Student: The target is the addiction module toxin RelE from the Patescibacteria group.

Target sequence: MRHSIAKPQFDRDIQRLKQRGKNIEKLISVISIIEQGKKLLPSLRPHKLKGEYGGCWECHIESDWLLIWEFYPNRILLIRTGSHADLFE

Starting nanobody, numbered sequentially: QVQLQESGGGLVQAGGSLRLSCAKSGRASSLRNMGWFRQAPGKEREFVAAINWVLDITNYADSVKGRFTILRDKGMNTAYLQMNSLEPEDTAVYYCAATDVFFATPVVFDFWGQGTQVTVSS

The predicted pose of the binder on its target:
Amino acid sequence: MRHSIAKPQFDRDIQRLKQRGKNIEKLISVISIIEQGKKLLPSLRPHKLKGEYGGCWECHIESDWLLIWEFYPNRILLIRTGSHADLFE
Amino acid sequence: QVQLQESGGGLVQAGGSLRLSCAKSGRASSLRNMGWFRQAPGKEREFVAAINWVLDITNYADSVKGRFTILRDKGMNTAYLQMNSLEPEDTAVYYCAATDVFFATPVVFDFWGQGTQVTVSS
């Protein structure tokens, strides 16, 4: 089991999603599965990123709600969460 | 440097109330999880309550549910523990604690205040 940590940008991402009325429990549930080292459901489309985000993972909490994270030996770094537009514009 | 400072302890009669405060400063001001623990003489330190300021999640030990409430100010610099219906068994040194882990559990708190004494007389 790995505990999660995050940078301040992740907190700002969460606040934006709350203001939009998103159900943060969905995000918490997915992060909990990752912390336990269990496989995410295929419907979340988990995959490794390449290029600038090489070494990071991504999944889809919803169709336009992404979570990006990175594994470390005893931690998970929560990087970003939000819509494609939030993260890439 | 992490700095946590408790205040508000004292002597109170059974059935009474107290409110503890914990101010955080330095690097502690950016931590997302803050909690309260207590240690009675001859016993191990035990979890009382915790709050995650980003997720707005609170947790309480079963022994204090319905009597204690963890609160925070808008600036996320001060946490409070409102203690109602106090019993002699609540007598302990109360510690403020914090962690940089995103989802706190009682065993992951790394930063501690000096403690404040709460004494509940019958």

Tutor: Every structure and binding outcome here is a computed prediction, and none has been measured.

Student: The first round is R32Y/D100F/F102D. Binder R32 salt-bridges target D11, and D100 grazes target I5. F102 pairs backbones with target S4 and nestles against A6, F10, I14 and L78. What happens?

Tutor: Predicted affinity is far lower, and no reliable pose emerges. A charge at 102 probably suits that greasy patch poorly, though any of the mutations could contribute.

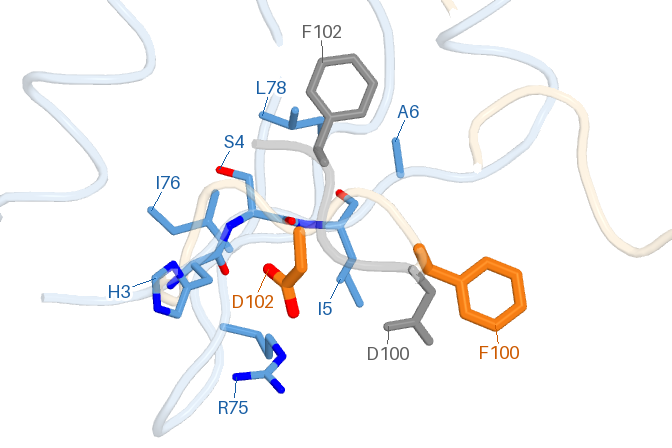
F102D/D100F overlaid on the earlier pose near target S4, I5 and L78, with old side chains gray, new ones orange and target residues blue. Only one of the repeated predictions is pictured each time, with dashes for its possible hydrogen bonds; the discussion ignores those that don't recur across predictions.

Student: What about I57E/F102S? Binder I57 only brushes target I28, while F102 occupies that patch.

Tutor: This is predicted to weaken binding greatly, with no dependable placement. Serine likely cannot replace the ring's nonpolar surface, although its effect isn't isolated.

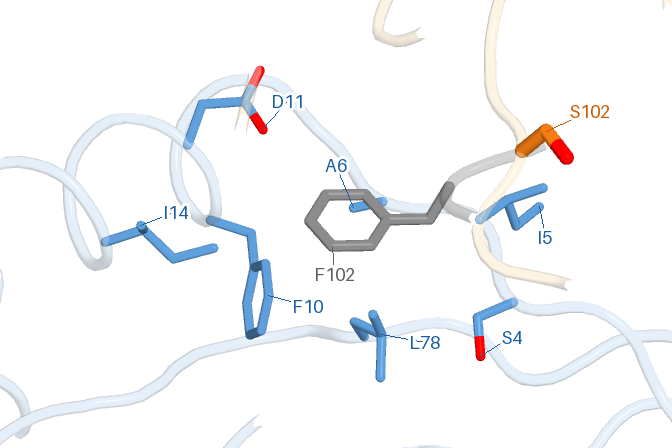
F102S overlaid on the earlier pose beside target F10, I14 and L78.

Student: D100K/F102W reverses the charge near target I5 and enlarges the ring beside target F10. How does it fare?

Tutor: Expected affinity falls sharply. The pose is too uncertain to show whether the charge or the bulk is responsible.

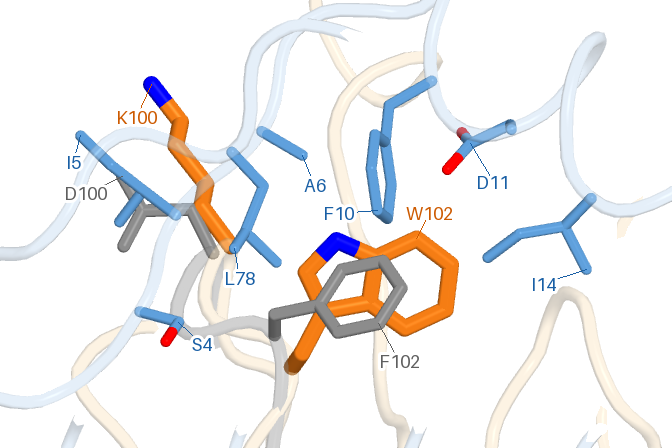
F102W/D100K overlaid on the earlier pose near target I5, F10 and L78.

Student: And D56G/F102W/F103D? Besides F102's patch, this involves binder D56's salt bridge to target K18, and F103's contacts with target I28, I31 and E35.

Tutor: Predicted binding is much weaker, again without a trustworthy pose. Glycine cannot make the salt bridge, and aspartate would face isoleucines and a like charge, both plausible costs.

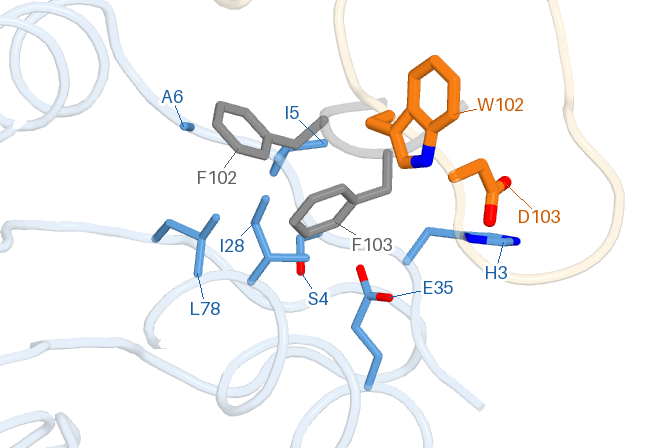
F102W/F103D overlaid on the earlier pose near target S4, I28 and E35.

Student: Still from the starting design, R32T/F103L changes the ring against target I28, I31 and E35, and the arginine that bonds to target D11 and the backbone of A6 and K7.

Tutor: It is predicted to strengthen binding greatly and becomes the template, the design that further mutations build on. T32 has no lasting target contact, while L103 keeps the ring's partners and adds target S32. Leucine may fit this helix better, but the credit belongs to the pair.

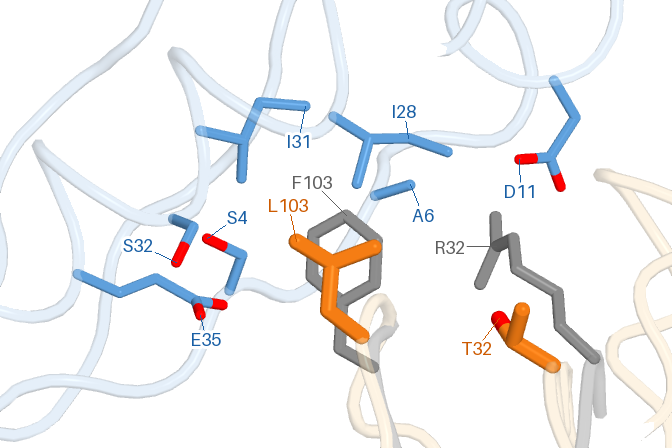
F103L/R32T with target D11, I28, I31, S32 and E35.

Student: What does L55T/V108L do? Binder L55 rests on target I28, and V108 on target H3.

Tutor: It is expected to reduce affinity severely. No convincing pose forms, so contacts cannot explain why.

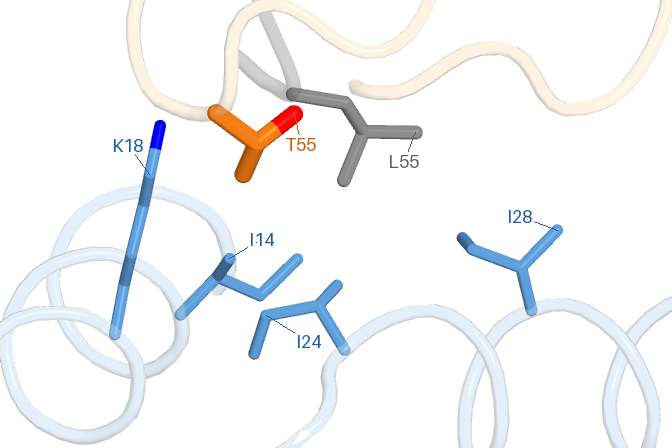
L55T near target I14, K18, I24 and I28.

Student: T32H/L55T/V107R also replaces the leucine on target I28, along with two binder residues lacking steady contacts. What follows?

Tutor: Predicted affinity is higher, and this is the new template. H32 lies against target A6 and D11, hydrogen-bonding to the latter. T55 touches target I24 and makes a backbone hydrogen bond to K18, while R107 finds no lasting partner. The added polar bonds may help, but L55T appears in both a loss and a gain, so its own effect is unclear.

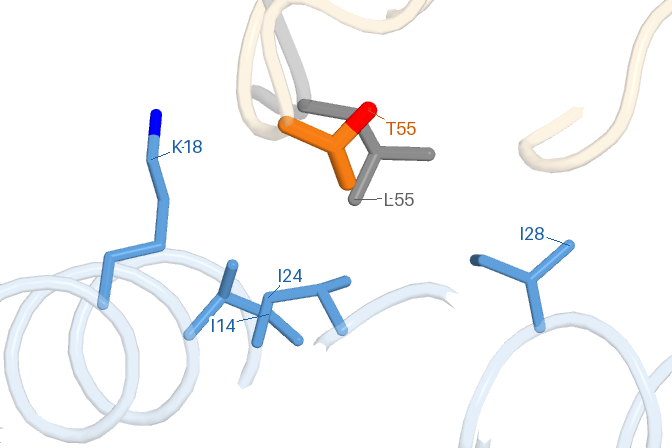
L55T beside target I14, K18, I24 and I28.

Student: V101I/F102L/L103I keeps the binder's CDR3 loop hydrophobic where it meets target H3, the F10 patch and the I28 helix. What is the result?

Tutor: Predicted affinity drops steeply, and the pose shifts. I101 still touches target H3. L102 keeps the backbone bond but packs only against target L78, I103 loses target S32, and binder V54 loses its bond to target K18. Shape seems to matter beyond hydrophobicity.

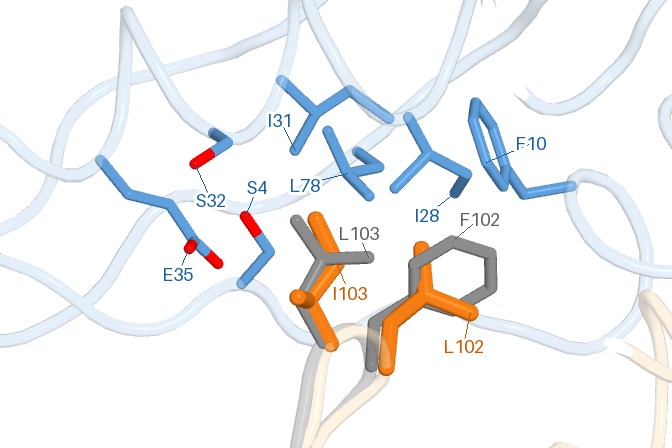
F102L/L103I with target F10, I28, S32 and L78.

Student: Next is V54N/V101Q/F102V. Binder V54 leans on target D11 and I14, with backbone bonds to Q15 and K18. V101 meets target H3, and F102 its usual patch.

Tutor: These are predicted to weaken binding markedly, leaving no reliable pose. Two polar replacements and a smaller side chain probably remove too much nonpolar packing.

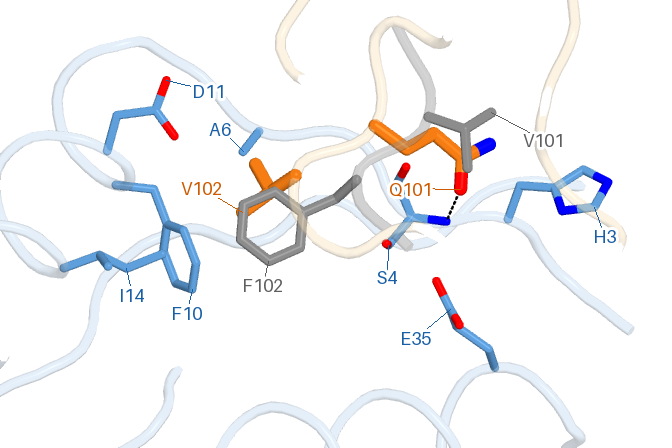
F102V/V101Q near target H3, S4 and F10.

Student: And V54K/V101N, changing the same valines at target I14 and H3 while retaining F102?

Tutor: Predicted affinity is again far lower. N101 still reaches target H3, and K54 keeps target D11 and Q15 but loses I14 and K18. Lysine gains no salt bridge, so it may give up a snug fit for little return.

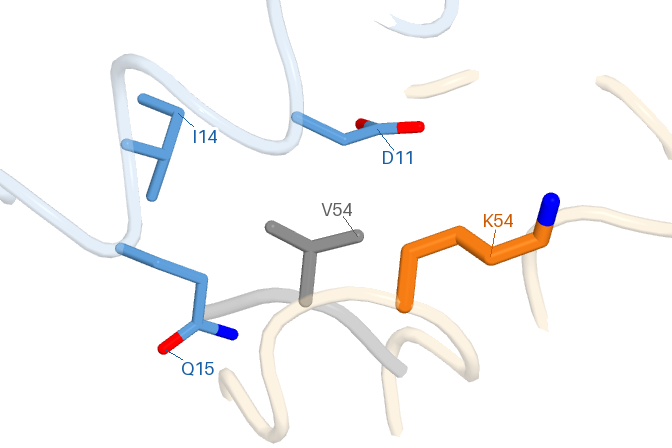
V54K with target D11, I14 and Q15.

Student: D56P/L103M alters the salt bridge to target K18 and the leucine on the I28 helix. How does that go?

Tutor: It is expected to reduce affinity greatly. M103 retains leucine's partners, but P56 hardly reaches target K18, and binder F102 loses target A6. The missing bridge or proline's rigidity could be responsible.

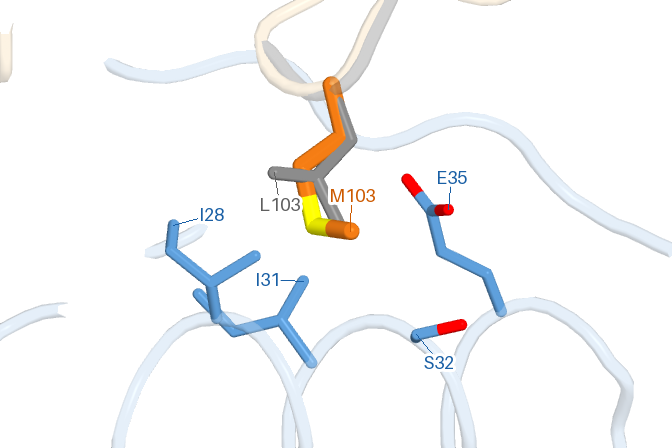
L103M against target I28, I31, S32 and E35.

Student: What of T55P/D100T? Binder T55 contacts target K18 and I24, and D100 skims target S4 and I5.

Tutor: Predicted binding is much weaker. P55 touches target I28 instead, and T100 remains peripheral. Binder W53 takes over V54's packing on target D11 and I14, binder S30 bonds to D11, and H32 loses target A6. Proline may rearrange the CDR2 loop unfavorably.

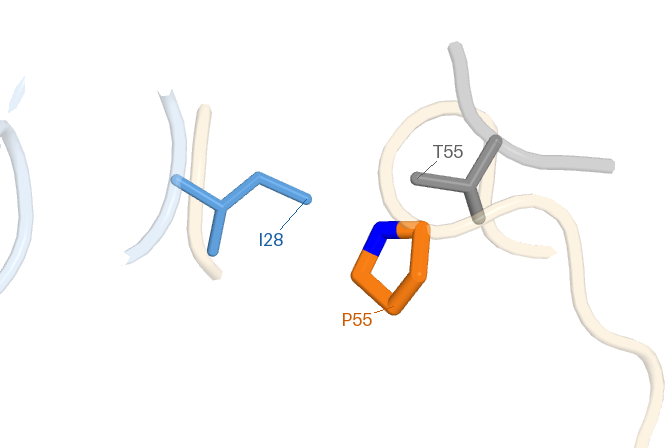
T55P near target I28, with the old binder overlaid on the new pose.

Student: V54Y/I57L enlarges the valine on target D11 and I14, and changes a residue just grazing target E25 and I28.

Tutor: Expected affinity is far lower. L57 now packs against both, and binder F102 gains target I28. However, Y54 keeps only target D11, losing I14 and the backbone bonds. Position 54 may need a compact side chain.

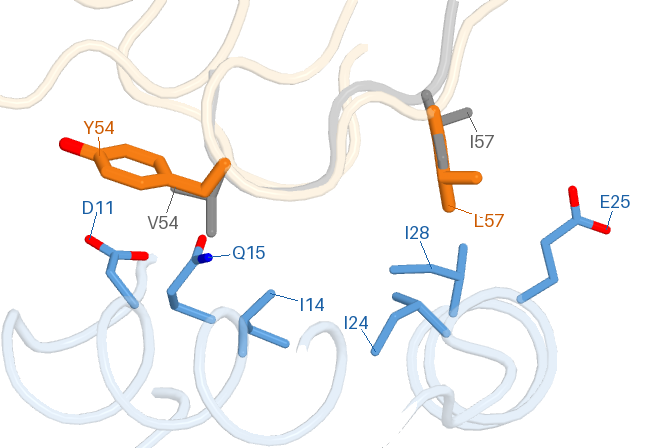
V54Y/I57L with target D11, I14, E25 and I28.

Student: How about A28T/D56E? Binder A28 has no steady contact, and D56 pairs with target K18.

Tutor: This is expected to enhance affinity, and it becomes the template. E56 keeps the salt bridge, T28 has no regular partner, and binder F102 loses target A6. Glutamate's reach may ease the charge pairing, but the contacts don't clearly explain the gain.

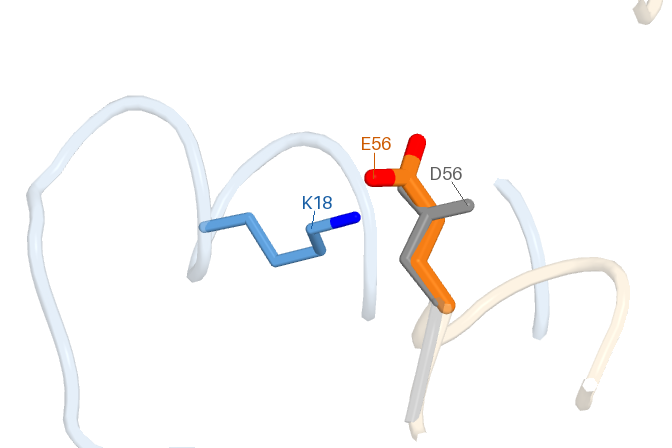
D56E beside target K18.

Student: Then comes F102W/T105R/D110G. Binder F102 now touches target S4, F10, I31 and L78, while the other two make no stable contact.

Tutor: Predicted affinity is lower. W102 adds target A6, I14 and I28, and R105 touches target M1 and salt-bridges E35. Yet binder H32 loses its packing on target D11, and V54 its bond to target Q15. The larger ring may unsettle its neighbors.

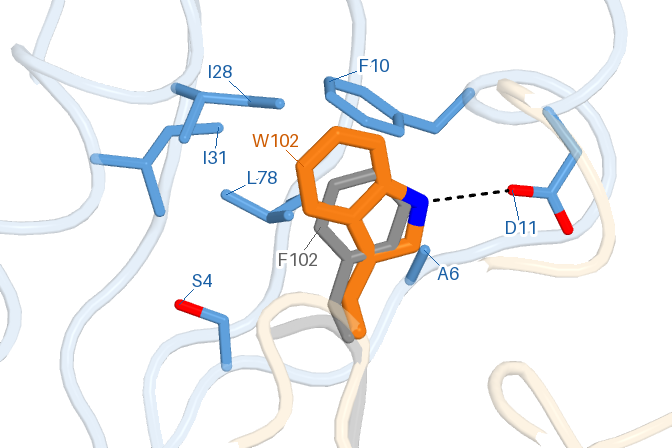
F102W among target A6, F10, I28, I31 and L78.

Student: And V101G/F102W, pairing that ring change with removal of the side chain on target H3?

Tutor: It is predicted to weaken binding. W102 again spreads further, also hydrogen-bonding to target D11, and binder D100 gains bonds to target H3 and R75. But G101 scarcely meets the target, H32 loses packing on D11, and V54 loses target I14 and K18. The new contacts apparently fail to repay those displaced.

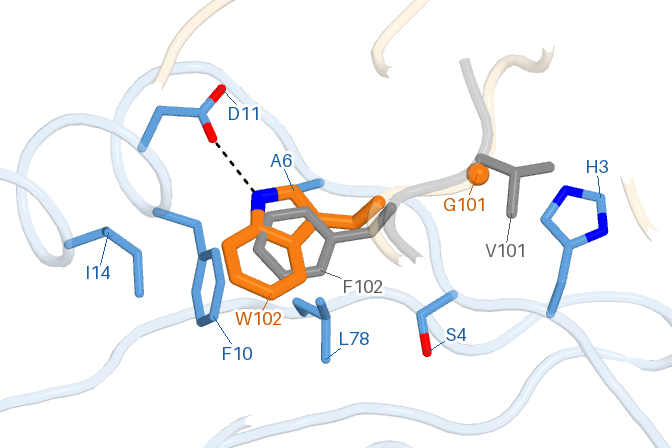
F102W/V101G with target H3, F10, D11 and I14.

Student: Which design is best overall?

Tutor: The template carrying A28T/R32H/L55T/D56E/F103L/V107R relative to the start. Its predicted affinity is far higher, and its interface is modelled with confidence.

Final sequence: QVQLQESGGGLVQAGGSLRLSCAKSGRTSSLHNMGWFRQAPGKEREFVAAINWVTEITNYADSVKGRFTILRDKGMNTAYLQMNSLEPEDTAVYYCAATDVFLATPRVFDFWGQGTQVTVSS

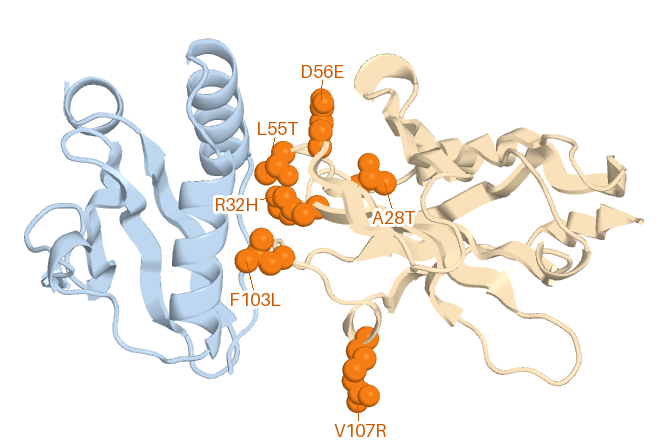
The whole final complex, with the target pale blue, the binder pale orange and side chains that differ from the start as orange spheres.

Student: What does this target want from a binder?

Tutor: The predictions favor a closely fitted hydrophobic CDR3: phenylalanine at 102 against target S4, F10 and L78, leucine at 103 on the I28 helix, and valines at 101 and 108 by target H3. Along the neighboring helix, they favor histidine at 32 bonding to target D11, a compact valine at 54 on target I14, and an acid at 56 for target K18. Threonine at 55 fits when accompanied by H32 and R107.

They disfavor replacing F102, even with tryptophan, putting bulky or polar residues at 54, and placing proline at 55 or 56. Since the mutations always come in groups, each of these preferences is an inference.